# Changing a minibinder against a VOC domain-containing protein

The target is a VOC domain-containing protein from unclassified Candidatus Tectomicrobia.

Target sequence: MRIRGGYHHVHLTSPDPAAAASWYVRFLGAEIVSDADLRGARNVRLKAGEALLNIRASRAGERHAPAPANAHYGFNHICLAVDDLDEALRDAEAKRAVIAEPLFTLSSGRGFFLEGPDGVLVEIFEPKKG

Starting binder: SSFADGMSPSEKATLRRIAERRIARLQAEGIAAAREPGSDEAARRRQQRINTMRFLRRMLRELD

The predicted pose of the binder on its target:
């Protein structure tokens, strides 16, 4: 098996994919690239910069639990890069985004976290240049 | 409120659910943190949680 390139997409599930997608459009400037039934469930595909996201409903016979309220092992968040973190933070605050974690600074860059729909955490990260 | 102008009912409902979930998490974190020894850092984190919950409750009222 030879993996080509990086991640192709992130796949999310939601009880209401269109409502979840509208959050990504409003707060991240994402674009809806398709909204169709795919393999028996509504699938909304989005693009945020070069990042691809799929948000789908439950298929027949699937049972989804609500996202856990407490910390859990496994998948924690998605990370999206920006060129100007201060601008991103001002825009998020002006739109009343829910800031899950405030601005932090690391040797590798700066970031903050948004709380997205259905328990999805989104890190907004400005990589250090050089 | 002015920040909610132009939001659809679906967008408001989504933001409301996000804010409610965050409040519930902050409350749970506050209960767990009460089991730790007091410190200046712990006091700052407690105050930040209180301020954040107050902001989110105001947001929820503005979405109604």
């Amino acid at each position: 098996m030879r993996i080509r390139g990086g991640y192709h997409h992130v796949h999310l599930t939601s009880p209401d994919p269109a409502a979840a997608a509208s959050w990504y459009v409003r707060f991240l400037g994402a674009e809806i690239v398709s909204d169709a039934d795919l393999r028996g469930a509504r699938n909304v595909r989005l693009k945020a910069g070069e990042a691809l996201l799929n948000i789908r409903a439950s298929r027949a016979g699937e049972r989804h639990a609500p996202a856990p309220a407490n910390a859990h092992y496994g998948f924690n968040h998605i990370c999206l890069a920006v060129d100007d973190l201060d601008e991103a933070l001002r825009d998020a605050e002006a739109k009343r985004a829910v800031i899950a974690e405030p601005l932090f600074t690391l040797s590798s860059g700066r970031g903050f976290f948004l709380e997205g729909p259905d328990g999805v955490l989104v890190e907004i990260f400005e990589p250090k240049k050089g | 409120s002015s920040f909610a102008d132009g939001m659809s009912p679906s967008e408001k409902a989504t933001l409301r659910r996000i804010a409610e979930r965050r409040i519930a998490r902050l409350q749970a974190e506050g209960i767990a943190a009460a089991r730790e020894p007091g410190s200046d850092e712990a006091a700052r984190r407690r105050q930040q949680r209180i301020n954040t919950m107050r902001f989110l409750r105001r947001m929820l009222r503005e979405l109604d």

All structures and outcomes here are computed predictions, plausible but untested by experiment.

## The binder's N-terminal loop and first helix

Trial 1. What happens when the binder has threonine in place of Gly6 and alanine in place of Thr52?

Prediction: Modelled binding is stronger, and this design becomes the parent, the basis for further changes. In the loop, Gly6 has no steady partner, whereas Thr6 hydrogen-bonds to target Arg26, including through the backbone. Position 52, on the second helix, makes no lasting contact either way, so Thr6 is the likelier contributor, though it is not tested alone.

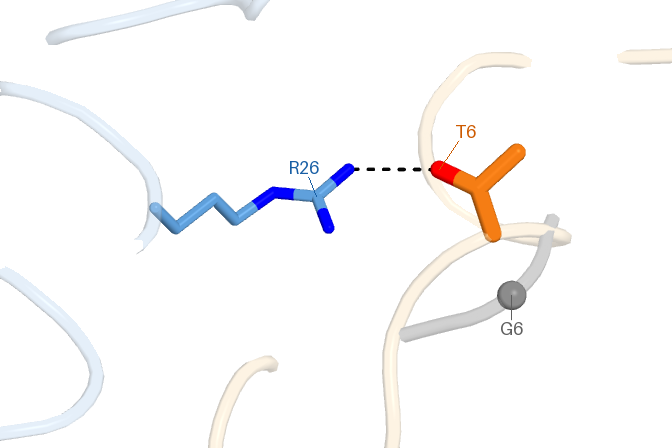
Threonine (orange) in place of Gly6 (gray), with target Arg26 (blue). Dashes in these pictures mark polar contacts in a single prediction; the text goes by what most predictions agree on, which may be fewer bonds.

Trial 2. What about tyrosine in place of Thr6 and asparagine in place of Arg21?

Prediction: The variant scores far below the parent and has no reliable placement. From the first helix, Arg21 forms a salt bridge with target Glu115 and hydrogen-bonds to the backbone of target Ala67 and Pro68. Short, neutral asparagine probably cannot do both, and Thr6's bonds may also be missed.

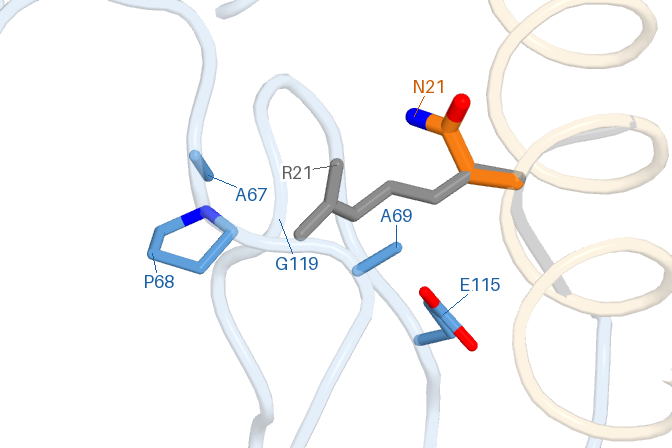
Asparagine in place of Arg21, overlaid on the parent's pose, with target Ala67, Pro68 and Glu115.

Trial 3. How does the binder fare with tyrosine in place of Phe3 and alanine in place of Arg22?

Prediction: It is a much poorer predicted binder, of uncertain orientation. In the parent, Phe3 rests on target Arg96, while Arg22 lies against target Val98, pairs with Glu115 and hydrogen-bonds to the Ala100 backbone. Alanine offers neither the reach nor the charge, although the loop change may share the blame.

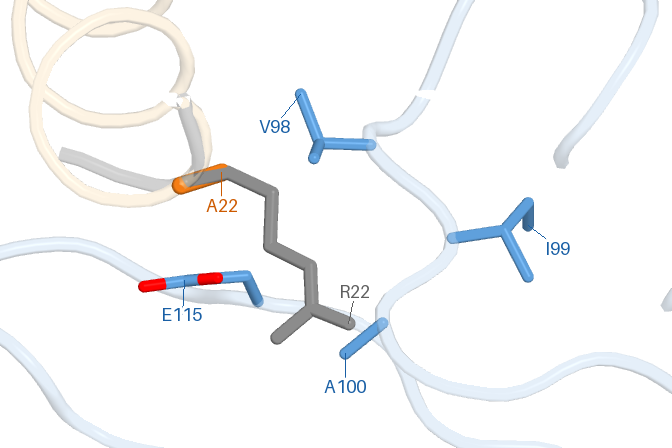
Alanine in place of Arg22, on the parent's pose, with target Val98, Ala100 and Glu115.

Trial 4. What follows from glycine in place of Thr6 and alanine in place of both Thr14 and Arg21?

Prediction: Computed binding is far weaker, with no dependable arrangement. The changes remove side chains that meet target Arg26, Pro117 and Glu115, respectively. Arg21 again looks important, but both trials that replace it also replace Thr6.

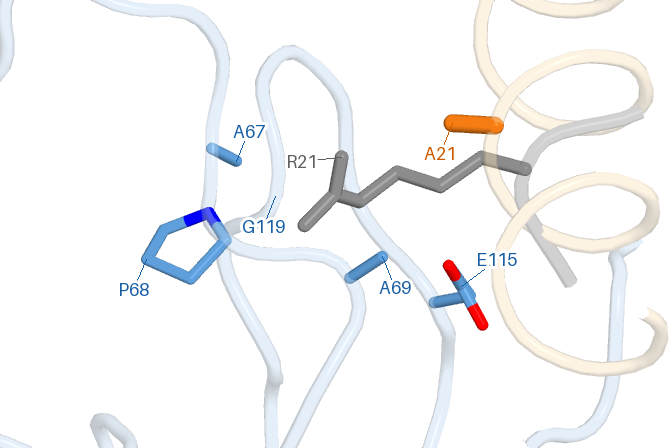
Alanine in place of Arg21, with target Ala67, Pro68, Glu115 and Gly119.

Trial 5. What does tyrosine in place of Arg22 do on its own?

Prediction: The change is predicted to be severely damaging, and the binder no longer settles on the target. Tyrosine is large and can hydrogen-bond, but cannot form Arg22's salt bridge with target Glu115. This suggests that the site needs positive charge and flexible reach more than bulk.

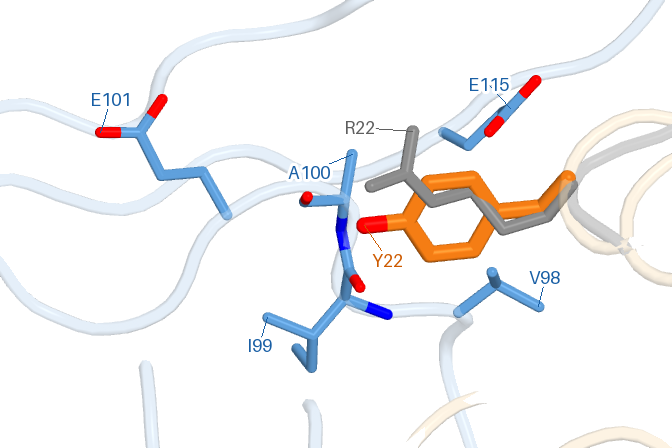
Tyrosine in place of Arg22, on the parent's pose, with target Val98, Ala100 and Glu115.

Trial 6. What comes of asparagine in place of Thr6, leucine in place of Ala19 and alanine in place of Arg25?

Prediction: The design greatly underperforms in silico, and its position is unresolved. In the parent, Thr6 bonds to target Arg26, Arg25 bonds to the backbone of target Ala69, and Ala19 grazes target Val98. Lost hydrogen bonds or crowding by leucine could each be responsible.

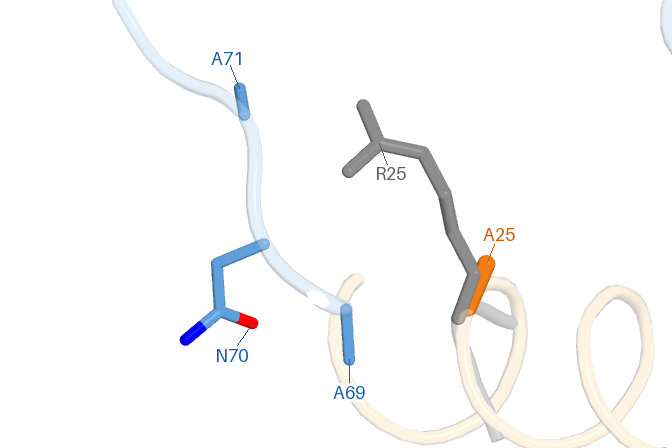
Alanine in place of Arg25, on the parent's pose, with target Ala69, Asn70 and Ala71.

Trial 7. How do tyrosine in place of Met7, glutamine in place of Glu11 and isoleucine in place of Arg22 work together?

Prediction: Predicted binding is much weaker, and no clear complex emerges. The parent's Met7 leans on target Arg26, and Glu11 skims target Ser22 and Arg26. Isoleucine cannot pair with target Glu115, so losing Arg22 may be explanation enough, given trial 5.

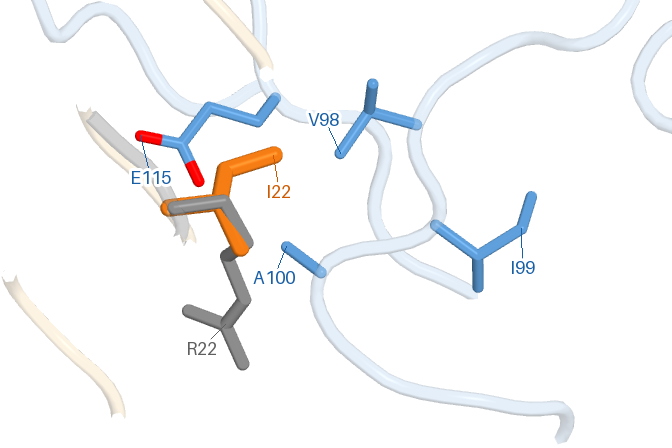
Isoleucine in place of Arg22, on the parent's pose, with target Val98, Ala100 and Glu115.

Trial 8. What is the effect of asparagine in place of Thr14?

Prediction: This single change scores far below the parent and leaves the docking uncertain. Thr14, on the first helix, sits against target Pro117. Threonine's methyl group plausibly suits the nonpolar proline ring better than asparagine's polar amide does.

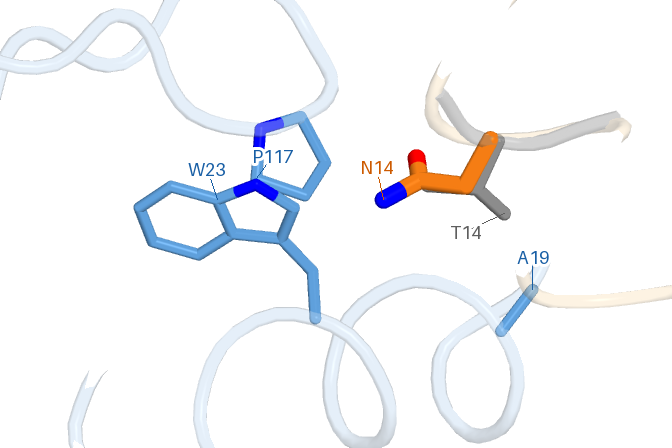
Asparagine in place of Thr14, on the parent's pose, with target Ala19, Trp23 and Pro117.

## Both helices and the surface around target Arg96 and Val98

Trial 9. What if isoleucine stands in place of both Ala28 and Glu62?

Prediction: The pair is predicted to be highly damaging, with no trustworthy fit. In the parent, Ala28 on the first helix only brushes target Asn70, as Glu62 on the second does target Arg96. Such light contacts do not explain the drop, though losing a negative charge near that arginine may contribute.

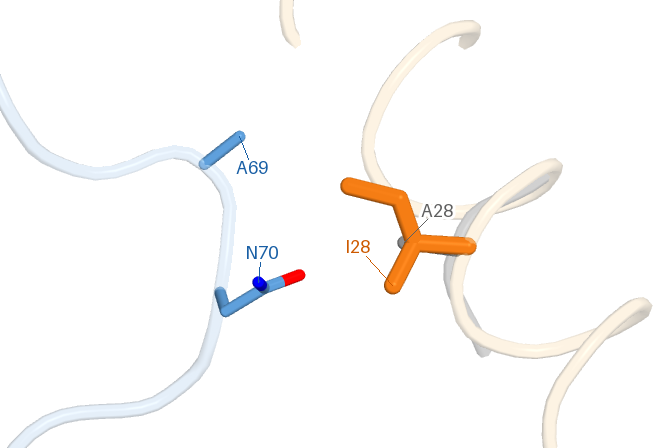
Isoleucine in place of Ala28, on the parent's pose, with target Ala69 and Asn70.

Trial 10. Where do serine in place of Ile18 and glutamate in place of Ala28 leave the design?

Prediction: It underperforms badly in silico and finds no definite seat. Ile18, on the first helix, nestles among target Trp23, Val98, Glu115, Gly116 and Pro117. Small, polar serine would leave this largely hydrophobic pocket underfilled, a likelier cause than the peripheral change at position 28, though the two are not separated.

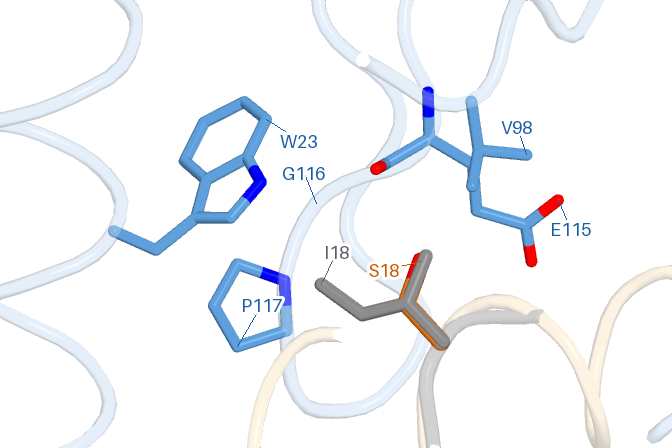
Serine in place of Ile18, on the parent's pose, with target Trp23, Val98 and Pro117.

Trial 11. What happens with leucine in place of Met59?

Prediction: The variant is a better predicted binder and becomes the parent. Met59, on the second helix, presses against target Arg96 and Val98, which leucine touches only lightly. The contacts therefore do not explain the gain; perhaps the less flexible leucine steadies the binder itself.

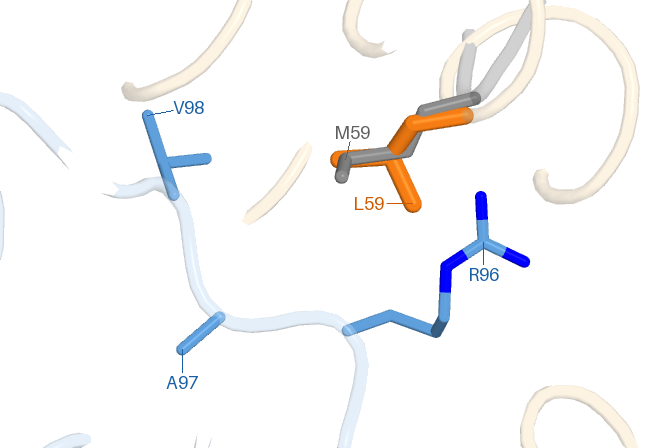
Leucine in place of Met59, with target Arg96, Ala97 and Val98.

Trial 12. What about isoleucine in place of Leu15, alanine in place of Ile18 and lysine in place of Leu56?

Prediction: Expected binding is far weaker, and the binder cannot be placed with confidence. All three positions make hydrophobic contacts in the parent: Leu15 with target Phe27, Ile18 with its pocket, and Leu56 with target Val98. Altered branching, a cavity and a charge against a nonpolar surface could each hurt.

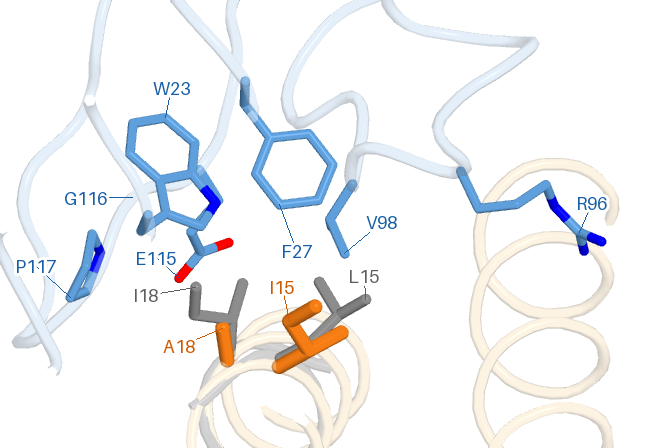
Alanine in place of Ile18 and isoleucine in place of Leu15, on the parent's pose, with target Trp23, Phe27, Val98 and Pro117.

Trial 13. How does the design respond to tyrosine in place of Glu11, valine in place of Leu15 and leucine in place of Glu62?

Prediction: It scores far below the parent, without a settled binding mode. In this parent Glu62 forms a salt bridge with target Arg96, and Glu11 lies near target Arg26. Both charges disappear, and the shorter valine may fall short of target Phe27, so no single cause stands out.

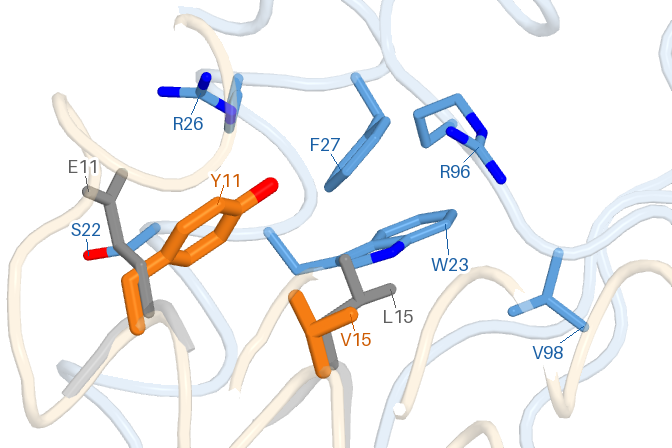
Valine in place of Leu15 and tyrosine in place of Glu11, on the parent's pose, with target Ser22, Arg26 and Phe27.

## The edges of the site, near target Arg26 and Ala69

Trial 14. What results from valine in place of Ala4, tyrosine in place of Arg25 and lysine in place of Arg35?

Prediction: The combination is predicted to be advantageous, and all three changes carry forward. Val4 lies against target Arg96, where alanine has no steady contact, and binder Phe3 shifts from that arginine to target Arg26, Phe27 and Lys95. Target Arg26 in turn loses its contact with binder Met7 and its backbone hydrogen bond with Thr6.

On the first helix, Tyr25 only grazes target Ala69, giving up a hydrogen bond, and position 35 has no lasting partner either way. The repacked loop may outweigh the losses, but no change is isolated.

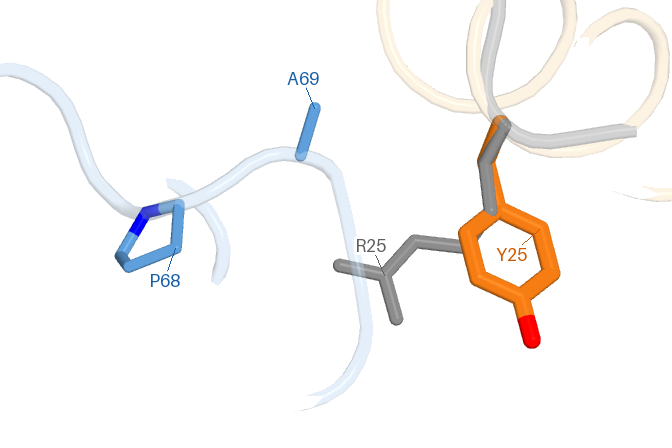
Tyrosine in place of Arg25, with target Pro68 and Ala69.

Trial 15. What does leucine in place of Met7 do?

Prediction: The design outperforms the parent in silico and replaces it. In the parent's loop Met7 rests on target Phe27, whereas Leu7 meets target Arg26. Leucine may fit well along the nonpolar stem of that arginine.

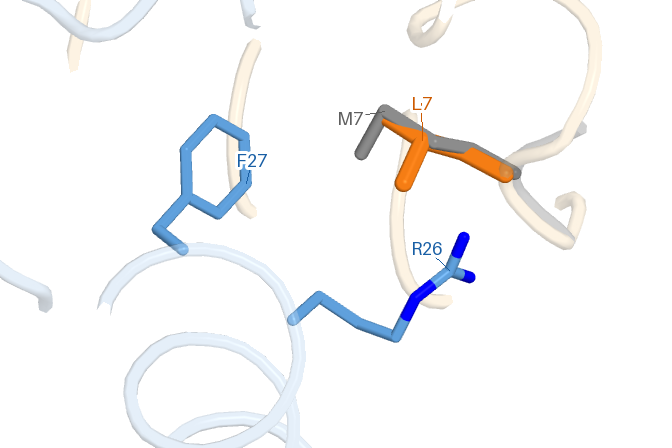
Leucine in place of Met7, with target Arg26 and Phe27.

Trial 16. How does leucine in place of Phe3 compare?

Prediction: Modelled binding is much weaker, so Phe3 stays. Leu3 touches target Ala94 and Lys95 and makes a backbone hydrogen bond to target Arg26, but lacks the ring's packing against Arg26 and Phe27. Binder Glu11 also stops packing against target Arg26. A broad aromatic face seems to hold this corner together in a way leucine cannot.

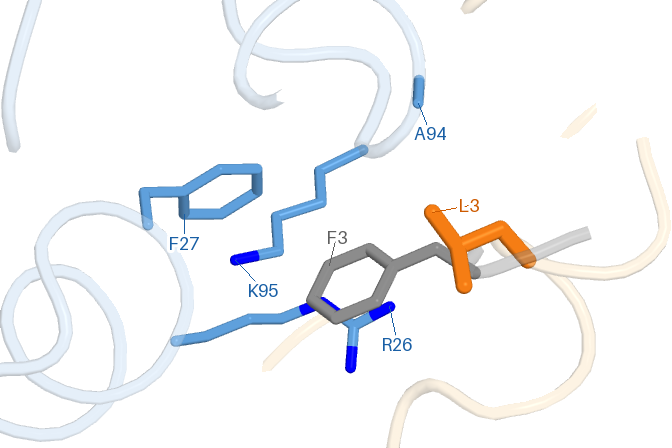
Leucine in place of Phe3, with target Arg26, Phe27, Ala94 and Lys95.

## The whole interface

The best design comes from trial 15 and is a far better predicted binder than the start. It carries Val4, Thr6, Leu7, Tyr25, Lys35, Ala52 and Leu59.

Final binder: SSFVDTLSPSEKATLRRIAERRIAYLQAEGIAAAKEPGSDEAARRRQQRINAMRFLRRLLRELD

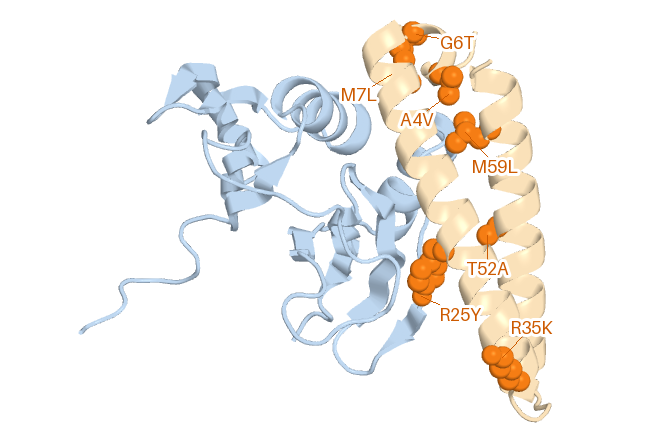
The final complex, with the target pale blue, the binder pale orange and side chains that differ from the start as orange spheres.

The predictions favor a first helix with a hydrophobic center and long, positive side chains beside it. Binder Ile18 fills the pocket by target Trp23 and Val98, flanked by Thr14 on target Pro117 and Leu15 on target Phe27. Binder Arg21 and Arg22 reach both target Glu115 and the nearby backbone.

In the binder's loop, they favor aromatic Phe3, hydrogen-bonding Thr6 and nonpolar Leu7 around target Arg26, which also pairs with binder Glu11. Binder Val4, Phe55 and Leu56 cover target Arg96 and Val98, with Glu62 supplying a complementary charge. Leucine is preferred to methionine at binder position 59.

The clearest things to avoid, each tested alone, are leucine in place of Phe3, asparagine in place of Thr14 and tyrosine in place of Arg22. Combined changes also argue, less directly, against shrinking Ile18, reshaping Leu15, putting a charge at position 56, or removing the charges of Glu11, Arg21 and Glu62.